The target is a carrier domain-containing protein from Ktedonobacterales.

Target sequence: MLHRDEIIKRLQIYVEQQVLDGRSHGVDEDTPLLEWGIINSMEMVRLLAFLREQFQVDIPPDKMVAAHFANLASIADLVLKTASEQRV

Starting nanobody, numbered sequentially along the chain: DVQLVESGGGLVHPGGSLRLSCAASGRTSSIAAMGWFRQAPGKDREFVAAITLLVGLTYYADSVQGRFTISRDNDKNSVYLQMNSLKPEDTAVYYCAAALNDNYVRREEYYDYWGRGTQVTVSS

Co-folded model of the target and the binder:
């Protein structure tokens, strides 16, 4: 089982490298990803694919709420909650 | 070249429910997001809820989170606002809006098309 801190760290690396193309200046767990336009709709499609590949979670439509994707911390919490509900 | 028509408004007692609908017609293929805003007498128009059409990401104002649900029809250019646990402070004219860009969907200046509005009144 992945811990919350590890999920946040992997998400941080993803955003800094794949979304911001290595030009990040201090993206942390509270950085407003949606409000600041860091993650747009196309980046959301790629983010959902990343979550499936890295954490084996598929975010259901009823959890596609912007508050869950507001920052790295909220995305990590969403991953943990979704993973627990999909118990194998 | 996009027309928006709201329906479903009315008078309801506190604690009640209403479902608003918004039908888009015209050149709808370019619409990237649809949303609901409201304006009470003497107040500024404020954001209520929005949904992006590519991924279905939903946004809510804090004052309605958990009580209102925005949804869309996959095969039709329609969005719905299910309003539960209504309060007197929800009384307003509710406007449907459509945007050609799905960035900043909480900000009314980024919406390109607007409906005429439908009155919702929550009163004892």
């Amino acid at each position: 089982m992945l811990h919350r801190d590890e999920i946040i760290k992997r998400l941080q690396i993803y955003v800094e490298q794949q979304v911001l193309d290595g030009r990040s200046h201090g993206v942390d767990e509270d950085t407003p990803l949606l409000e600041w336009g860091i993650i747009n709709s196309m980046e959301m499609v790629r983010l959902l694919a990343f979550l499936r590949e890295q954490f084996q979670v598929d975010i259901p439509p009823d959890k596609m709420v912007a508050a869950h994707f507001a920052n790295l911390a909220s995305i990590a919490d969403l991953v943990l909650k979704t993973a627990s509900e999909q118990r194998v | 070249d996009v027309q928006l028509v709201e329906s479903g408004g009315g008078l309801v007692h506190p604690g009640g429910s209403l479902r608003l609908s918004c039908a888009a017609s015209g050149r709808t293929s370019s619409i990237a997001a649809m949303g609901w805003f409201r304006q009470a007498p003497g107040k500024d128009r404020e954001f209520v809820a929005a949904i992006t059409l590519l991924v279905g990401l939903t946004y809510y104002a804090d004052s309605v989170q958990g009580r209102f649900t925005i949804s869309r029809d996959n095969d039709k250019n329609s969005v719905y606002l299910q309003m539960n646990s209504l309060k007197p402070e929800d009384t307003a004219v509710y406007y449907c809006a459509a945007a050609l860009n799905d960035n900043y969907v909480r900000r009314e200046e980024y919406y390109d098309y607007w409906g005429r509005g439908t009155q919702v009144t929550v009163s004892s």

However plausible, the structures and binding effects described here are computed predictions, not measurements.

## Design 1

Problem: What do Gly56→Ala and Leu57→Val do in the binder's CDR2 loop?

Solution: They are predicted to impair binding greatly, so the starting nanobody remains the parent sequence. Gly56 grazes target Met64, while Leu57 rests against Met64, Val65, Ala66 and Phe69. The variant has no reliable placement, perhaps because the shorter valine cannot fill this hydrophobic patch.

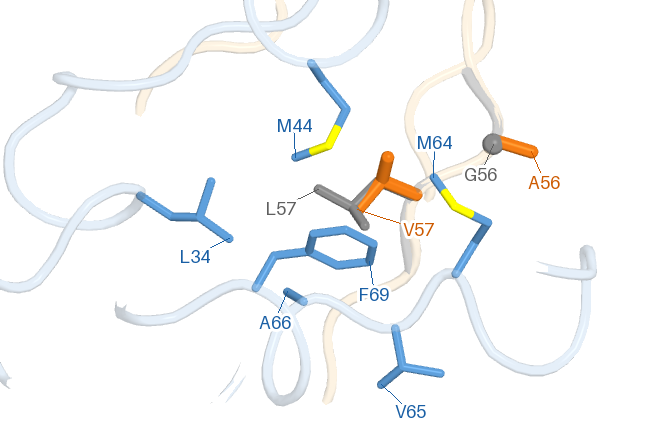
Gly56→Ala and Leu57→Val overlaid on the parent pose near target Met64, Val65, Ala66 and Phe69, with old side chains gray, new ones orange and target residues blue. Only one of the repeated predictions is pictured each time, with dashes for its possible hydrogen bonds; the description keeps to bonds found in a majority of the models.

## Design 2

Problem: How does the binder fare with Thr58→Tyr in CDR2 and Asp102→Leu in CDR3?

Solution: Predicted binding is severely impaired. Thr58 hydrogen-bonds backbone to backbone with target Met64 and Ala66, and Asp102 hydrogen-bonds to target Ser41. Leucine's side chain cannot form such a bond, but either change could explain why no convincing complex emerges.

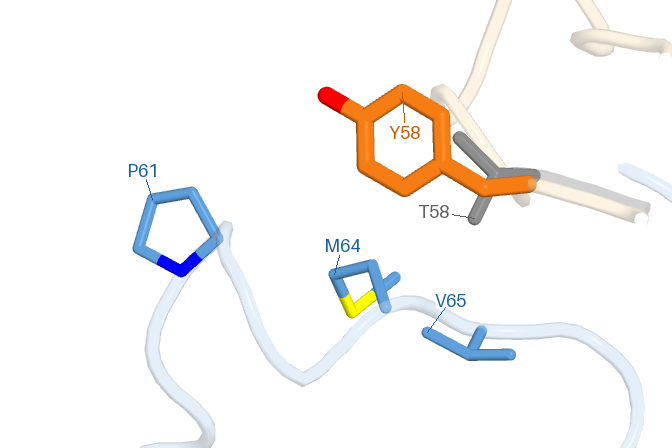
Thr58→Tyr beside target Pro61, Met64 and Val65.

## Design 3

Problem: What follows from Leu57→Glu and Tyr59→Phe in CDR2?

Solution: The pair is predicted to impair binding sharply, leaving the binder's position uncertain. Glutamate would bring a charge into Leu57's hydrophobic patch, probably at a high cost. Tyr59, which lies against target Ala66, loses only its hydroxyl.

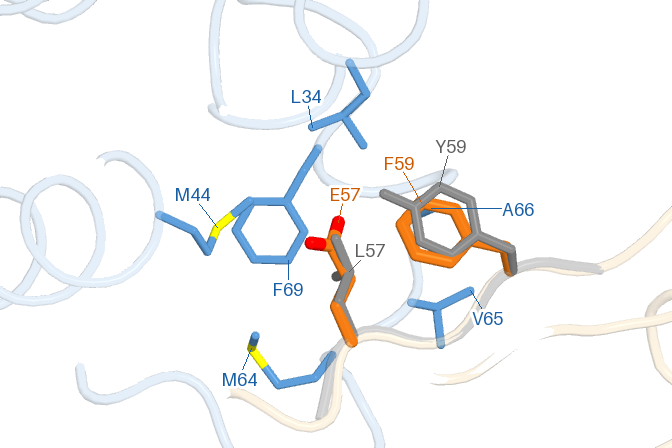
Leu57→Glu and Tyr59→Phe overlaid on the parent pose near target Met64, Val65, Ala66 and Phe69.

## Design 4

Problem: What is the effect of Leu54→Trp and Tyr59→Asn in CDR2?

Solution: They are predicted to impair binding. Leu54 sits against Ser41 and Val45 on a target helix, whereas tryptophan keeps only Val45. Asn59 merely brushes target Ala66. Poorer packing at either site could be responsible.

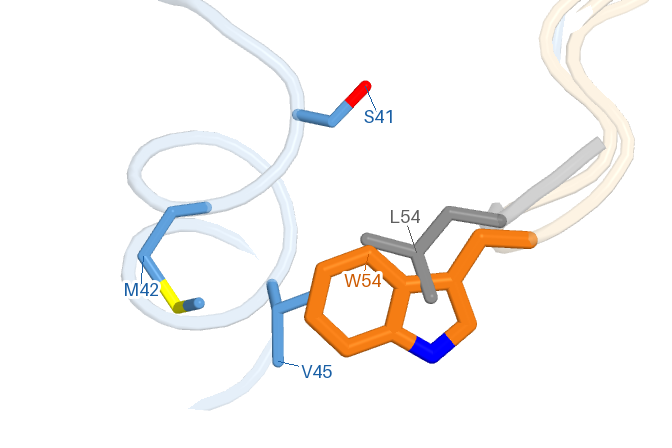
Leu54→Trp beside target Ser41, Met42 and Val45.

## Design 5

Problem: What happens when Leu57→Phe accompanies Tyr104→Ala in CDR3?

Solution: A large impairment of binding is predicted, with no dependable complex. Tyr104 has no stable target contact to lose, so suspicion falls on Phe57, whose ring may fit the patch around target Met64 poorly.

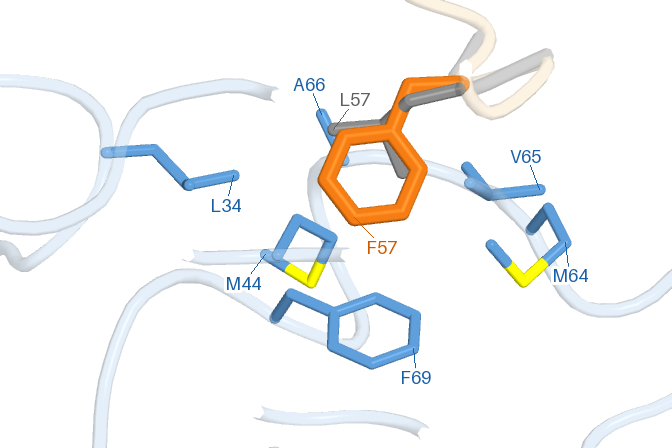
Leu57→Phe beside target Met64, Val65, Ala66 and Phe69.

## Design 6

Problem: How do Gly56→Thr and Tyr59→Phe affect the binder?

Solution: Together they are predicted to impair binding. Thr56 still grazes target Met64 and Phe59 still meets target Ala66, but binder Val55 loses its packing against Met64. Replacing flexible glycine with branched threonine may shift the loop, though the missing hydroxyl could also matter.

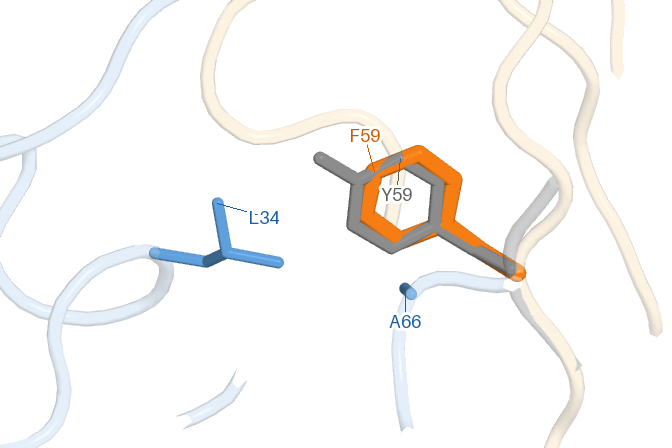
Tyr59→Phe beside target Leu34 and Ala66.

## Design 7

Problem: What comes of pairing Gly56→Ala with Tyr104→Phe?

Solution: This design is predicted to improve binding and becomes the parent sequence. Ala56 skims target Met64 as glycine does, and Phe104 gains a faint touch on target Glu35. These contacts hardly explain the gain, but alanine's acceptance here points to Val57 as the trouble in Design 1.

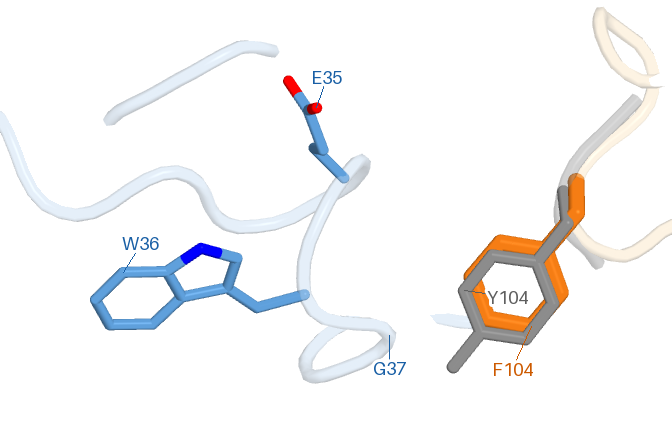
Tyr104→Phe beside target Glu35, Trp36 and Gly37.

## Design 8

Problem: What does Leu57→Gly do alone?

Solution: It is predicted to impair binding greatly. Glycine removes the side chain that covers target Met64, Val65, Ala66 and Phe69, and the binder no longer docks reliably. Leu57 appears to be a hydrophobic anchor.

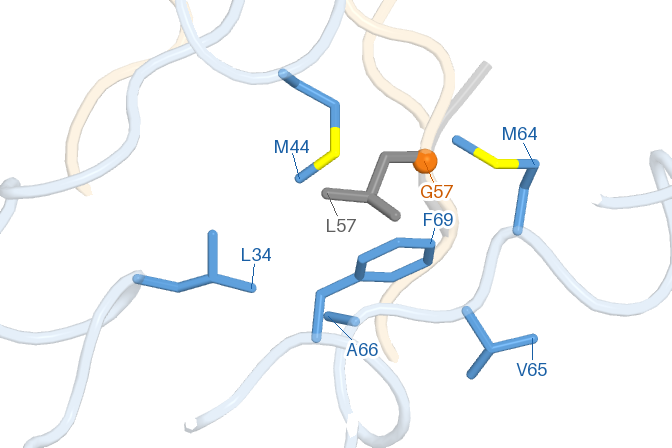
Leu57→Gly overlaid on the parent pose near target Met64, Val65, Ala66 and Phe69.

## Design 9

Problem: How does Leu54→His compare with the parent sequence?

Solution: Predicted binding is impaired. Leucine's packing against target Ser41 and Val45 dwindles to glancing contact. A flat, polar ring probably suits this helix surface less than an aliphatic side chain does.

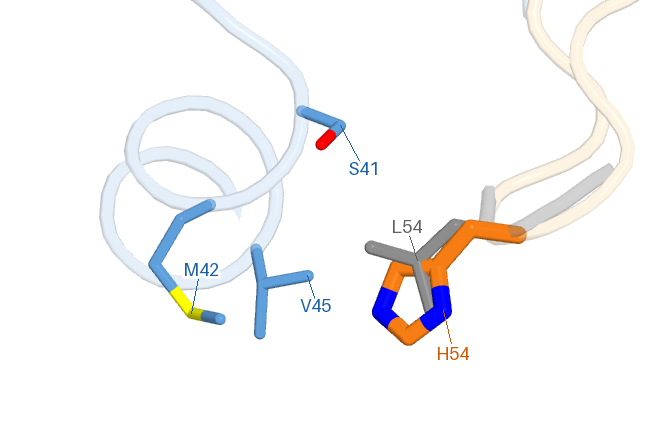
Leu54→His beside target Ser41, Met42 and Val45.

## Design 10

Problem: What results from Leu54→Gln with Phe104→Thr?

Solution: The changes are predicted to impair binding. Gln54 only brushes target Ser41, Met42 and Val45, and Thr104 loses the light contact with target Glu35. Both reduce hydrophobic surface, so either may contribute.

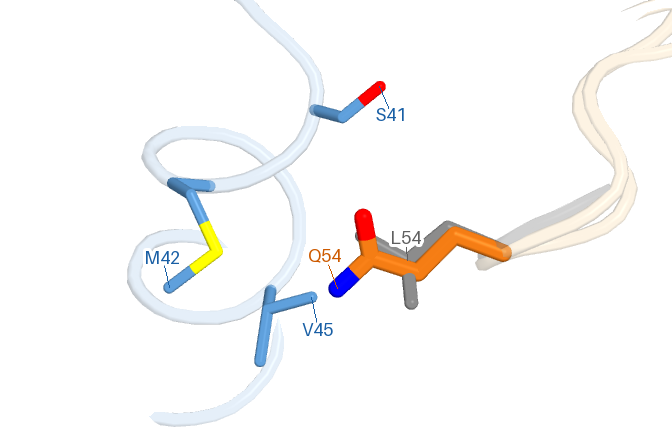
Leu54→Gln beside target Ser41, Met42 and Val45.

## Design 11

Problem: What do Asp102→Pro and Phe104→Tyr do in CDR3?

Solution: They are predicted to impair binding severely, and no trustworthy pose remains. Tyr104, replacing the ring near target Glu35, is compatible with docking in the starting nanobody. Proline is thus the likelier cause, since it restricts the backbone and lacks aspartate's means of bonding to target Ser41.

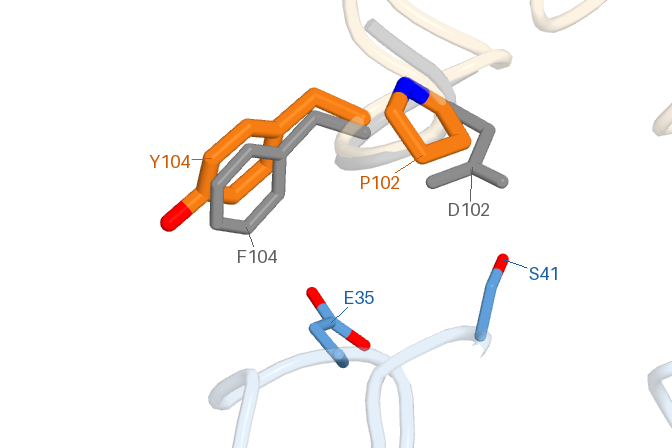
Asp102→Pro and Phe104→Tyr overlaid on the parent pose near target Glu35 and Ser41.

## Design 12

Problem: How does the binder respond to Asn103→Gln and Tyr110→Val in CDR3?

Solution: Binding is predicted to improve, and both changes enter the parent sequence. Where Asn103 only grazes target Asn40, Gln103 packs against it and hydrogen-bonds to the backbone of target Gly37. Binder Phe104 also settles against target Trp36 and Gly37. Glutamine's longer reach is a plausible cause, although position 110, without steady target contact before or after, may act indirectly.

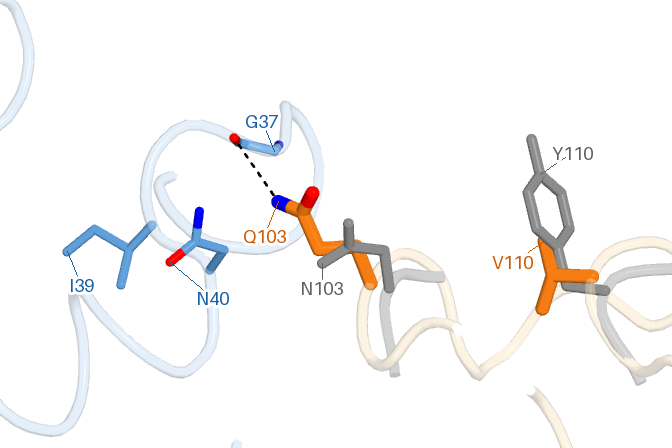
Asn103→Gln and Tyr110→Val, shown with target Gly37, Ile39 and Asn40.

## Design 13

Problem: What happens with Leu54→Tyr and Leu57→Ile?

Solution: This pair is predicted to impair binding. Tyr54 contacts target Ser41 and Met42 but loses Val45. Ile57 gains target Met44 but loses Val65 and Phe69, and binder Val55 slips off target Met64. Side-chain shape seems to matter alongside hydrophobicity.

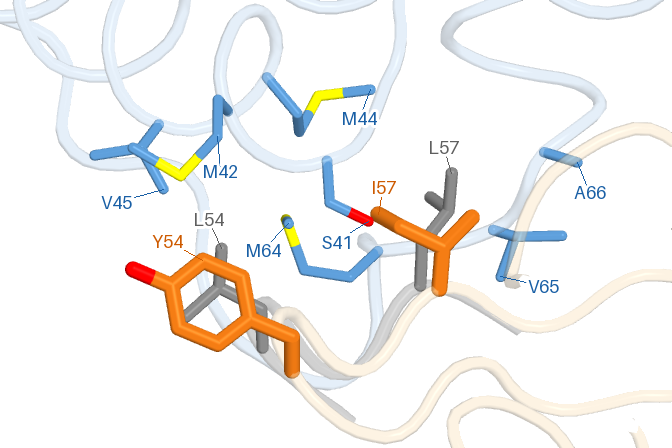
Leu54→Tyr and Leu57→Ile among target Ser41, Met42, Met44, Val45, Met64, Val65 and Ala66.

## Design 14

Problem: What is the effect of Tyr59→His by itself?

Solution: It is predicted to impair binding. Both rings lie against target Ala66, so the contacts leave the result unexplained. Tyrosine's larger ring may cover that surface better.

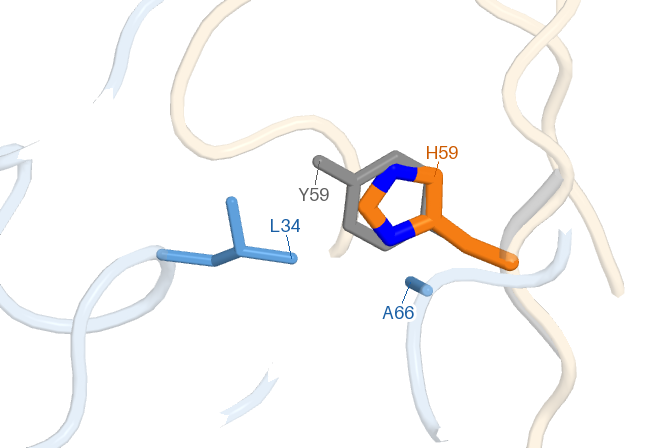
Tyr59→His beside target Leu34 and Ala66.

## Design 15

Problem: What follows from Leu54→Pro and Ala56→Ile?

Solution: Predicted binding is greatly impaired. Pro54 loses leucine's hold on target Ser41 and Val45. Ile56 still skims target Met64, but binder Val55 no longer packs there. Both new residues restrict the backbone and may distort CDR2.

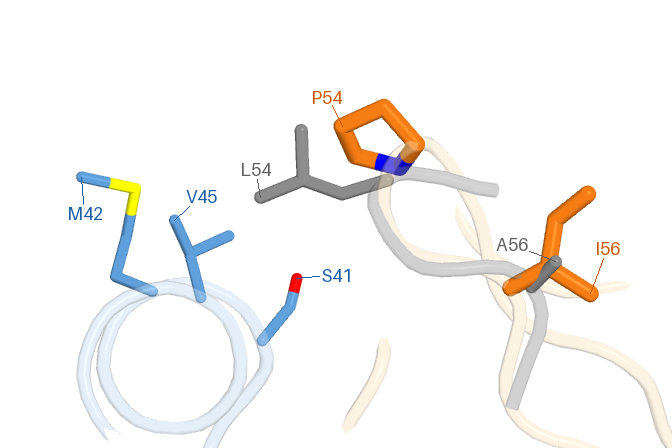
Leu54→Pro and Ala56→Ile near target Ser41, Met42 and Val45.

## Design 16

Problem: How does Asp102→His fare alone?

Solution: The change is predicted to impair binding drastically, leaving no credible complex. Aspartate's compact carboxylate hydrogen-bonds to target Ser41, and the bulkier, largely neutral histidine apparently cannot substitute.

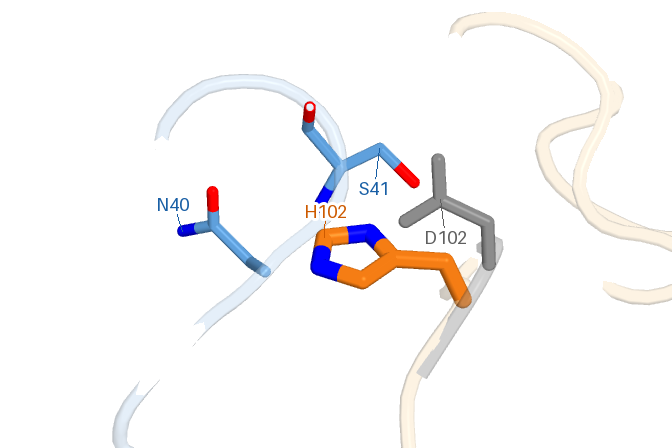
Asp102→His beside target Asn40 and Ser41.

## Design 17

Problem: What do Val55→Phe in CDR2 and Asp102→Asn do together?

Solution: They are predicted to impair binding greatly, with docking left unresolved. Phenylalanine may crowd valine's site against target Met44 and Met64, while asparagine removes the charge beside target Ser41. Their effects cannot be separated here.

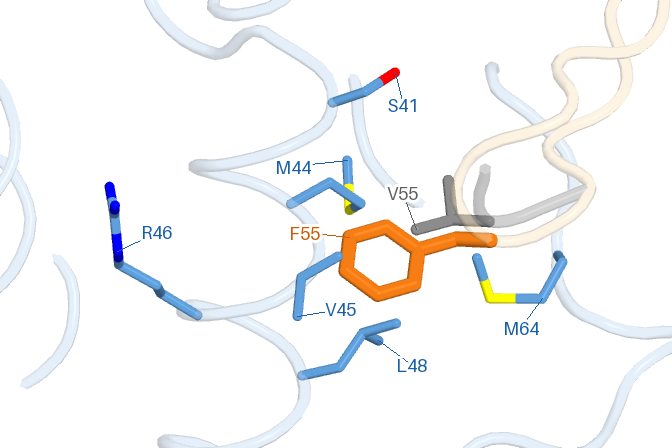
Val55→Phe overlaid on the parent pose near target Met44, Val45 and Met64.

## Design 18

Problem: What does Ala56→Pro do to the binder?

Solution: It is predicted to impair binding. Position 56 still grazes target Met64, but Leu54 loses its packing against target Ser41 and Val45, as does Val55 against Met64. Proline probably bends the loop and displaces its neighbors.

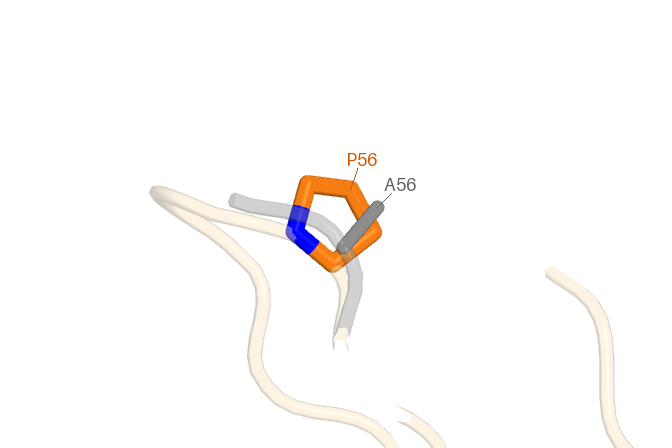
Ala56→Pro, with no target residue near enough to be drawn.

## Design 19

Problem: What results from Thr52→Val in CDR2?

Solution: The change is predicted to improve binding and is kept. Both residues only brush target Ser41, but binder Asp102 gains a hydrogen bond to that serine's backbone. Exchanging a hydroxyl for a methyl may help Asp102 settle into place.

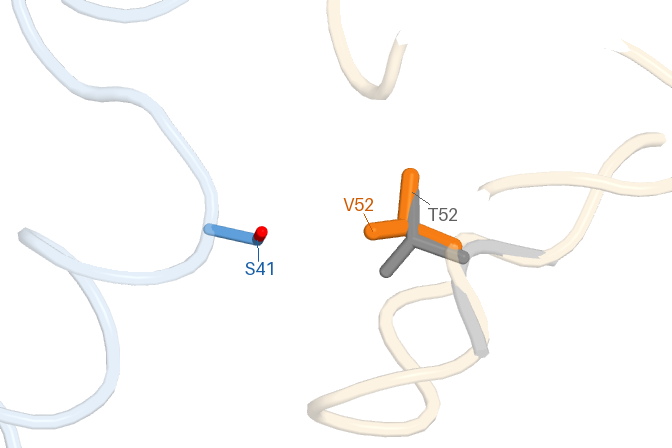
Thr52→Val beside target Ser41.

## What the target wants

The best design carries Thr52→Val, Gly56→Ala, Asn103→Gln, Tyr104→Phe and Tyr110→Val, which together are predicted to improve binding greatly over the start.

Final sequence: DVQLVESGGGLVHPGGSLRLSCAASGRTSSIAAMGWFRQAPGKDREFVAAIVLLVALTYYADSVQGRFTISRDNDKNSVYLQMNSLKPEDTAVYYCAAALNDQFVRREEVYDYWGRGTQVTVSS

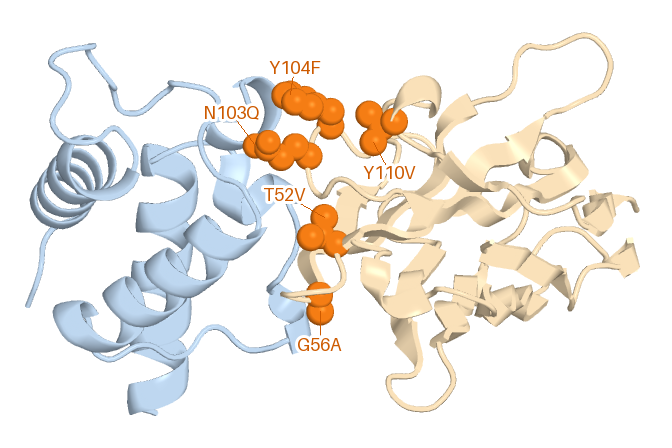
The final complex, with the target pale blue, the binder pale orange and side chains that differ from the start as orange spheres.

In CDR2, the predictions favor aliphatic side chains of particular shapes: Leu57 against target Met64, Val65, Ala66 and Phe69, Leu54 against target Ser41, Met42 and Val45, and Val55 against target Met44 and Met64. Binder Thr58 supplies backbone hydrogen bonds to target Met64 and Ala66, and Tyr59 lays its ring on Ala66. Small, nonpolar Val52 and Ala56 appear to suit the margins of the interface.

In CDR3, they favor acidic Asp102 bonded to target Ser41, the long amide of Gln103 reaching target Gly37 and Asn40, and aromatic Phe104 against target Trp36 and Gly37.

They argue most strongly against replacing the binder's Leu57 or Asp102. They also disfavor histidine at 59 and proline at 56. Designs with aromatic, polar or proline residues at 54, or branched ones at 56, likewise lose predicted binding, although most of that evidence comes from paired changes.